The target was the AdcR protein from Weissella, possibly a single domain of it, and the binder was a 94-residue minibinder.

Target sequence: MATEEYAEQLDHFLNDVRVMAENQREILLGESNSAITTTQGHVLMLLAQNGPQTNSELARALGVSGAAITKAMKGLAGEEDPMVNAIPDPDDGRVSRWSLTGLGISMASAHAQRHRETLAEYQNVFAVFTESDQTAISHFLTLVADRLHGDTDN

Starting design: SLMEKLLYEIETNKNPNMIFFALDEVIEEEFKKGLSEEELEEAAEFIEEFAEEYRESVLSEENFSEKDEEVLEDLDDAVEYFREFIEELIEELQ

Folding the sequences together gives this model.
Amino acid sequence: MATEEYAEQLDHFLNDVRVMAENQREILLGESNSAITTTQGHVLMLLAQNGPQTNSELARALGVSGAAITKAMKGLAGEEDPMVNAIPDPDDGRVSRWSLTGLGISMASAHAQRHRETLAEYQNVFAVFTESDQTAISHFLTLVADRLHGDTDN
Amino acid sequence: SLMEKLLYEIETNKNPNMIFFALDEVIEEEFKKGLSEEELEEAAEFIEEFAEEYRESVLSEENFSEKDEEVLEDLDDAVEYFREFIEELIEELQ
């Protein structure tokens, strides 16, 4: 089979993923949870695991900008039923720490469960392949991801 | 009255994230009651001026520390978020 056919297959696959992600992100979080983003879900999970954290700590843990954390927190600290609260750092009140509310804890658990279910589905797909093939697939994904990060950042 | 509410939140907090979160809520509440594009632009300008003054206040301290750097990073991140927030509200007026 020619390499050109594989390249076309990859191109179509990535386009399909892009189209599905615009809709499936909402589906993966559930209809009741469609208001939170993947970043917001990961923030809730980090706060559940590690307790109150600063913007800088969250940004470093997730590999996103501080502004992205600020935006995520505004959505999570929403008007009616906040999932997080800002509290001043006990040593320097100019620095915020974010803590979970009761709803935040529940949402962190729901997001963690959906994440586990998604990974289990990926495991089922890999299970049809040998360990050797799985290693080759992993290497392929790494190479493509490296190219995509370079293109996206530019 | 909007400006008075914004000034109150600034005077009661020294934490950039808490200040901007409070200002965001005030502006959202007033937006629901009816704010013009001009009033939103004035709020944006007010926030930029506050951020410049806050930055100068922090930078004027003799013993600039890692905590001061973190405060200025939080300030910058909050200002960037707030610009996007105001732009989104102006778009909703369309």

All structures and outcomes here came from computational prediction, and none was confirmed by experiment.

The starting design bound mainly through its second and fourth helices in the model. Binder Asp77, Glu80 and Tyr81 lay along a helical stretch of the target running from Gly66 to Lys74, and binder Asp24 and Glu28 formed salt bridges with that lysine. Binder Asn15, Lys67, Asp68, Glu70 and Val71 met a target loop carrying Asp92, Arg94 and Val95. Binder Asn17 and Met18 rested against Trp98 and Ala86, respectively, on the target's strands.

Each candidate carried substitutions in the binder and was compared with the parent, the best design up to that point.

## Candidate 1

With Lys67→Tyr, in the fourth helix, the design was expected to be a stronger binder. The lysine had rested against target Asp92. Tyrosine kept that contact and also reached target Asp91, touching it and forming a hydrogen bond, while binder Glu70 gained a hydrogen bond to target Ser56. A broad ring with a hydroxyl donor seemed to suit this acidic loop better than a flexible positive charge. This candidate became the parent.

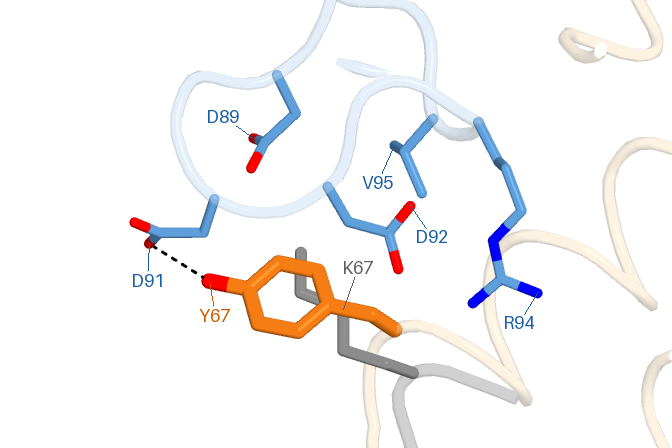
Lys67→Tyr beside target Asp89, Asp91, Asp92, Arg94 and Val95, with the old side chain gray, the new one orange and target residues blue. These views use one predicted model apiece and draw its polar contacts as dashes; only those that persist from model to model count as bonds in the text.

## Candidate 2

Tyr81→Phe left the expected binding about unchanged. Either ring lay against target Thr70, Lys71 and Lys74, suggesting that the hydroxyl added little. Elsewhere, binder Met18 picked up target Ile87, and binder Glu28 lost its salt bridge to target Lys74. The parent was retained.

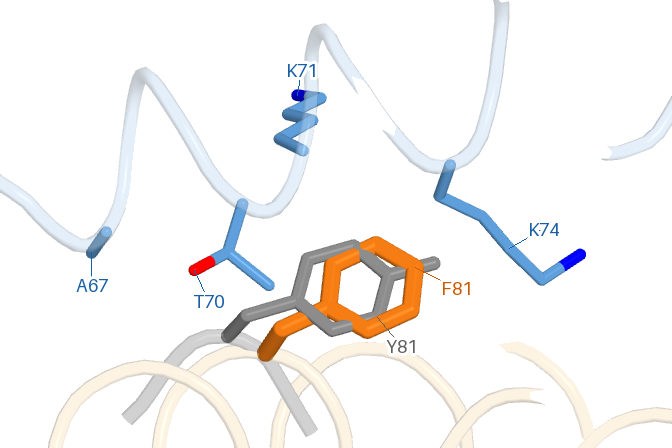
Tyr81→Phe with target Ala67, Thr70, Lys71 and Lys74.

## Candidate 3

Combining Glu28→Ala, Asp68→Tyr and Asp74→Val gave what was expected to be a much weaker binder. In the parent, Glu28 and Asp68 had formed salt bridges with target Lys74 and Arg94, respectively, while binder Asp74 only grazed the target. The candidate could not be placed reliably. Removing acids that faced basic residues was a plausible cause, but no single substitution could be blamed.

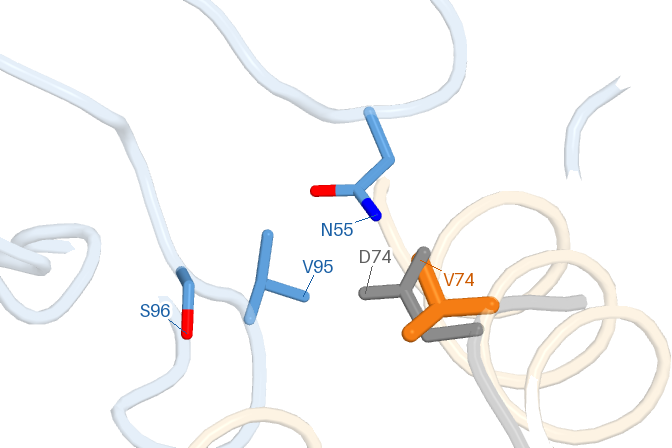
Asp74→Val near target Asn55, Val95 and Ser96.

## Candidate 4

Asp24→Thr, Glu28→Leu and Glu70→Ala together were expected to make a weaker binder. Positions 24 and 28 gave up their salt bridges to target Lys74, although binder Glu25 formed one instead. Ala70 could not reproduce the glutamate's hydrogen bonds to target Thr54 and Ser56, and binder Glu73 also lost its bond to that serine. These polar losses probably added up, and the parent stayed.

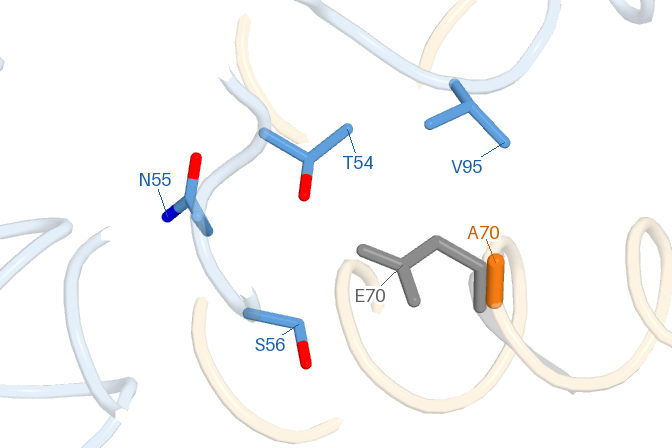
Glu70→Ala with target Thr54, Asn55, Ser56 and Val95.

## Candidate 5

The candidate bearing Asn15→Tyr, Tyr54→Gly and Tyr67→Phe was expected to be a far weaker binder, and its placement was uncertain. Asn15 had hydrogen-bonded to target Ser96 and the backbone of Gly93 and Arg94, where a bulky ring might not fit. Phe67 lacked the hydroxyl to bond with target Asp91. Tyr54 had hardly met the target, but glycine could have loosened the third helix. These possibilities could not be separated.

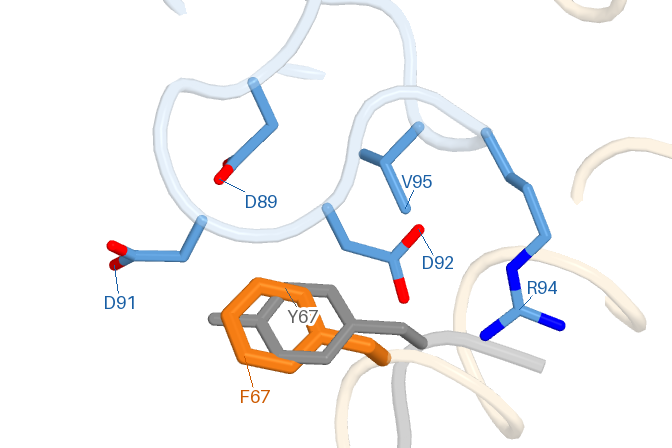
Tyr67→Phe beside target Asp89, Asp91, Asp92, Arg94 and Val95.

## Candidate 6

Asn17→Ile was expected to bind about as well as the parent. The asparagine, in the second helix, had hydrogen-bonded to target Asn55 and Ser96 and touched Trp98. Isoleucine lay against target Asn55 and Trp98, so nonpolar contact may have offset the lost bonds. Binder Glu28 also lost its salt bridge, and the substitution was not adopted here.

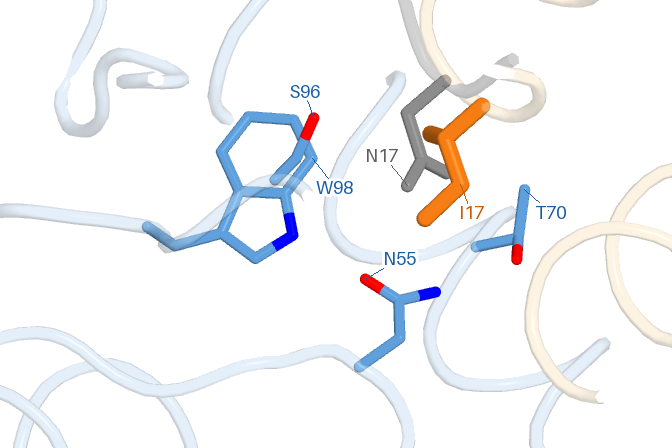
Asn17→Ile among target Asn55, Thr70, Ser96 and Trp98.

## Candidate 7

Glu70→Asp produced a design expected to be a much weaker binder. The glutamate had hydrogen-bonded to target Thr54 and Ser56 while leaning on Val95, and no dependable arrangement emerged with aspartate. Because the charge was preserved, the shorter reach was the likely problem.

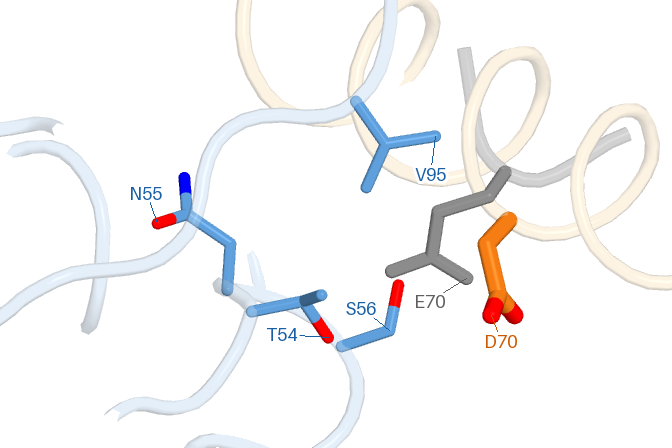
Glu70→Asp with target Thr54, Asn55, Ser56 and Val95.

## Candidate 8

Asn15→Gly, Asn17→Ile and Tyr81→Phe together were expected to yield a stronger binder. Gly15 gave up the asparagine's hydrogen bonds and only brushed target Arg94, but neighbouring binder Lys14 now touched target Gly93. Ile17 traded hydrogen bonding for nonpolar contact at target Ser96 and Trp98, and Phe81 kept the tyrosine's contacts.

The latter two substitutions had each been neutral alone. Glycine may have let the binder's loop settle differently, but it was not tested alone, so the gain belonged to the combination. All three were carried into the new parent.

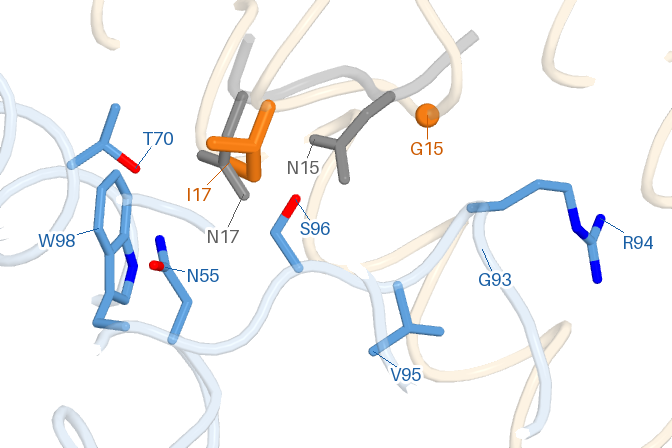
Asn17→Ile and Asn15→Gly with target Asn55, Thr70, Gly93, Arg94, Val95, Ser96 and Trp98.

## Candidate 9

With Gly15→Asn, Glu25→Thr and Glu88→Gly, a much weaker binder was expected. Asn15 regained hydrogen bonds to target Gly93 and Ser96, while binder Lys14 lost its contact with Gly93. Thr25 hydrogen-bonded to target Lys74 and removed a negative charge near target Glu79. Position 88 lost a marginal contact with target Lys71. These mostly favorable-looking changes did not explain the drop, though glycine may have destabilized the fourth helix.

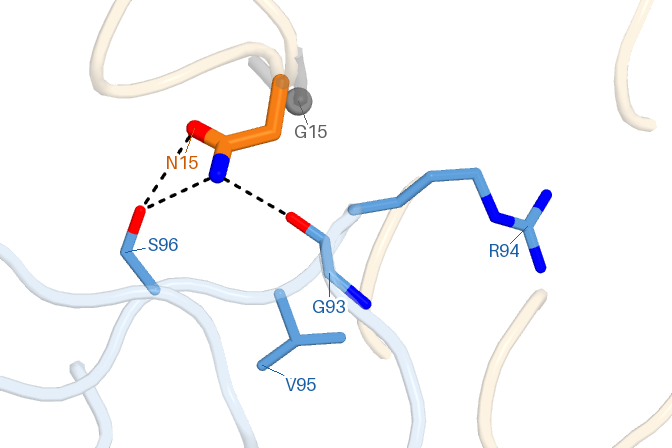
Gly15→Asn with target Gly93, Arg94, Val95 and Ser96.

## Candidate 10

Glu70→Asp, now made in the updated parent, was expected to give a weaker binder. Aspartate still touched target Val95 but lost the hydrogen bonds to Thr54 and Ser56. The penalty was smaller than in candidate 7, yet it again suggested that this position needed glutamate's length.

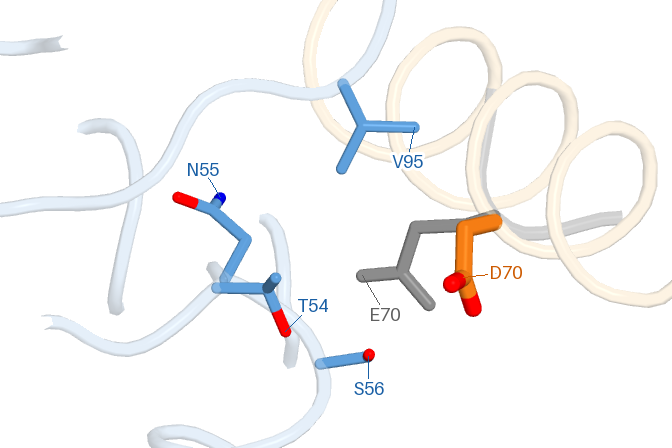
Glu70→Asp beside target Thr54, Asn55, Ser56 and Val95.

## Candidate 11

The design carrying Glu25→Asp was expected to be a stronger binder. In the parent, this second-helix glutamate had sat near the similarly charged target Glu79. Aspartate remained near it but also formed a salt bridge with target Lys74. The shorter side chain apparently positioned its carboxylate better for the lysine, and this candidate became the parent.

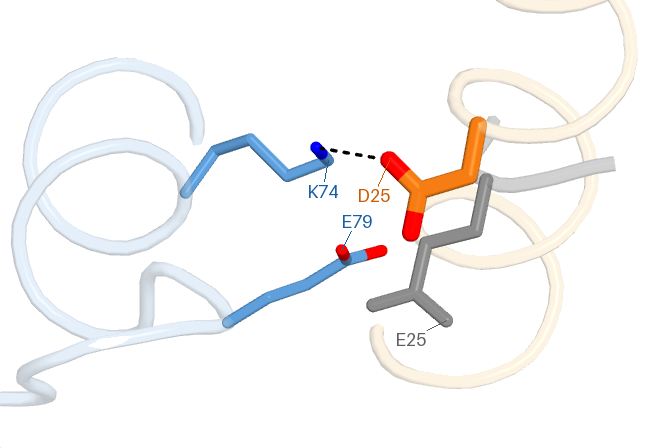
Glu25→Asp with target Lys74 and Glu79.

## Candidate 12

Leu59→Glu was expected to make a far weaker binder. Neither residue at this third-helix position made lasting contact with the target, although binder Asp68 now lay near target Asp92, another acid. Replacing a hydrophobic side chain with a charge may have disturbed the binder's own packing and shifted the interface indirectly.

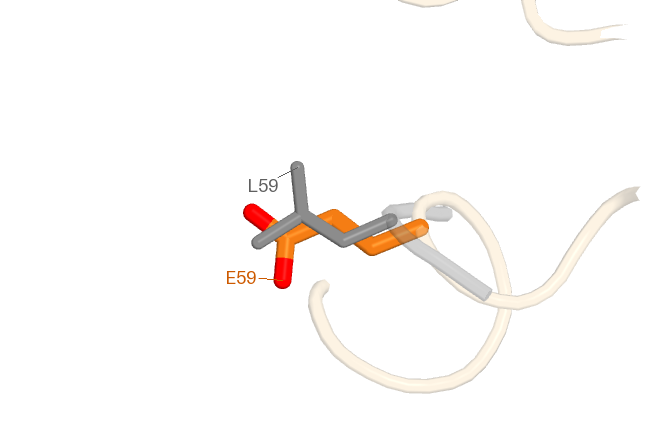
Leu59→Glu, with no target residue close enough to be drawn.

## Candidate 13

After Met18→Leu, the design was expected to be a much weaker binder. Methionine had rested against target Ala86, whereas the leucine version could not be positioned with confidence. Both are hydrophobic, so the site may have needed methionine's slender, flexible shape.

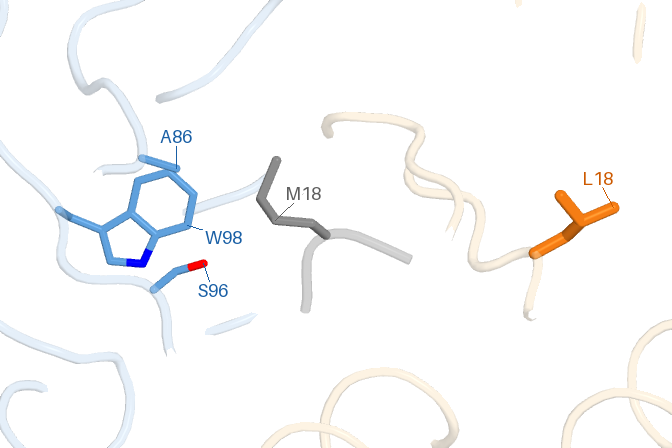
Met18→Leu, laid onto the parent's pose, with target Ala86, Ser96 and Trp98.

## Candidate 14

Val71→Leu, Asp77→Leu and Phe81→Ala, all in the fourth helix, were together expected to give a far weaker binder. The leucines broadened their contacts, with Leu71 adding target Val95 and Leu77 adding target Asn55 and Ser56. Ala81 touched target Ala67 and Thr70 but no longer reached Lys71 or Lys74.

Binder Glu73 exchanged its hydrogen bond to target Ser56 for a salt bridge with Arg60, and binder Asp68 and Glu70 came near target acids. Added bulk and the missing ring may have shifted the helix into a poorer fit.

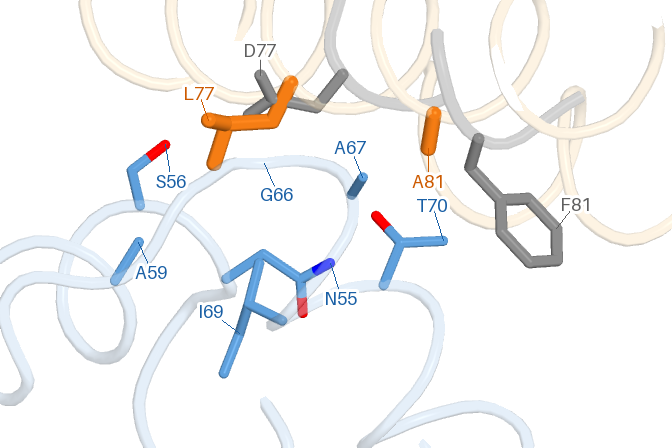
Asp77→Leu and Phe81→Ala with target Asn55, Ser56, Ala59, Gly66, Ala67, Ile69 and Thr70.

## Candidate 15

A much weaker binder was expected from Gly15→Asp, Asp68→Glu and Asp77→Val. Asp15 hydrogen-bonded to target Ser96, and Val77 kept the contact with target Gly66. Glu68 retained the salt bridge to target Arg94, which binder Glu61 also engaged, but approached target Asp92. Binder Lys14 lost touch with target Gly93, and binder Glu73 with target Ser56. Crowding negative charge around a partly acidic loop may have outweighed the new bonds.

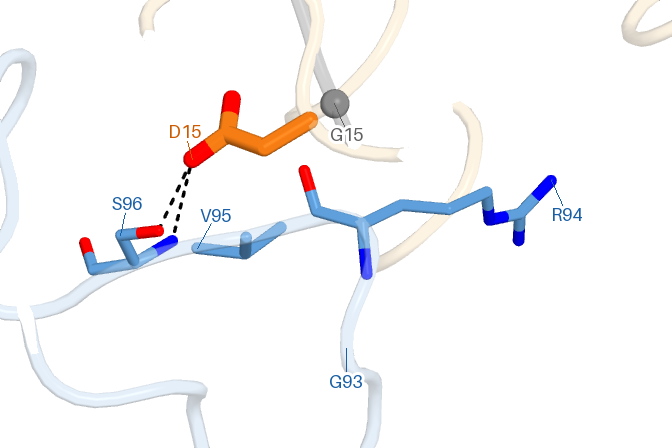
Gly15→Asp with target Gly93, Arg94, Val95 and Ser96.

## Candidate 16

Ala22→Gly was expected to result in a weaker binder. Neither residue held a persistent target contact, but binder Lys14 lost its contacts with target Gly93 and Arg94. Glycine may have made the second helix less stable, affecting the loop before it.

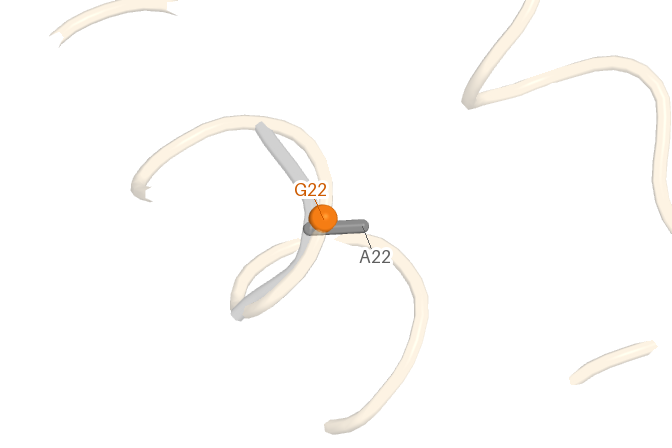
Ala22→Gly, with no target residue near enough to be shown.

## Candidate 17

With Tyr67→Asp, the expectation was a weaker binder. Aspartate lost the tyrosine's hydrogen bond and contact with target Asp91 and placed a negative charge beside target Asp92. Lost surface and repulsion probably both contributed, and the parent was kept.

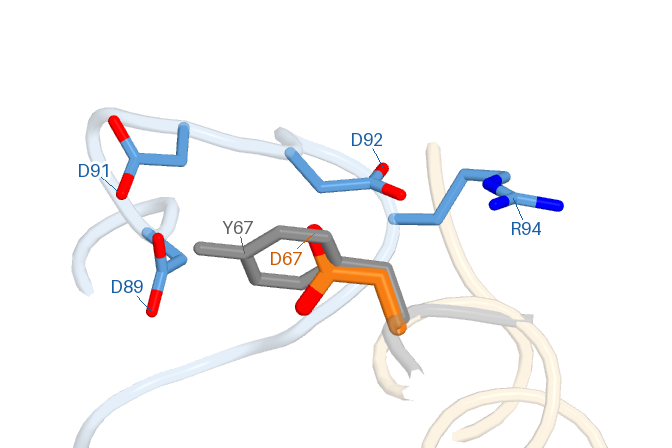
Tyr67→Asp beside target Asp89, Asp91, Asp92 and Arg94.

## The resulting design

Candidate 11 was the best overall, carrying Asn15→Gly, Asn17→Ile, Glu25→Asp, Lys67→Tyr and Tyr81→Phe. It was expected to be a much stronger binder than the starting design, and its interface was modelled with confidence.

Final sequence: SLMEKLLYEIETNKGPIMIFFALDDVIEEEFKKGLSEEELEEAAEFIEEFAEEYRESVLSEENFSEYDEEVLEDLDDAVEFFREFIEELIEELQ

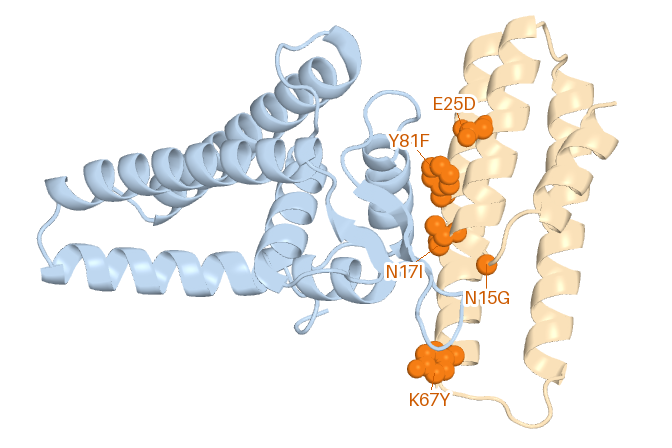
The whole final complex, with the target pale blue, the binder pale orange and side chains that differ from the start as orange spheres.

## What the predictions favored

Against this target, the predictions favored binder tyrosine at 67 facing target Asp91 and Asp92, full-length glutamate at 70 reaching target Thr54 and Ser56, methionine at 18 against target Ala86, and aspartate at 25 pairing with target Lys74. Either aromatic ring served at 81, along the target's helix. Gly15 and Ile17 were favored only in combination with Phe81.

Binder Asp24 and Asp68 supplied salt bridges to target Lys74 and Arg94, though they were only ever changed alongside other residues. Binder Phe21, never varied, lay against target Thr70, Met73, Lys74 and Trp98 in the final design.

The predictions argued against new acids near target Asp92, a shorter side chain at binder position 70 and leucine at 18. Away from the interface, they disfavored a charge at 59 and glycine at 22, probably because the binder's fold had to hold its contacting residues in place.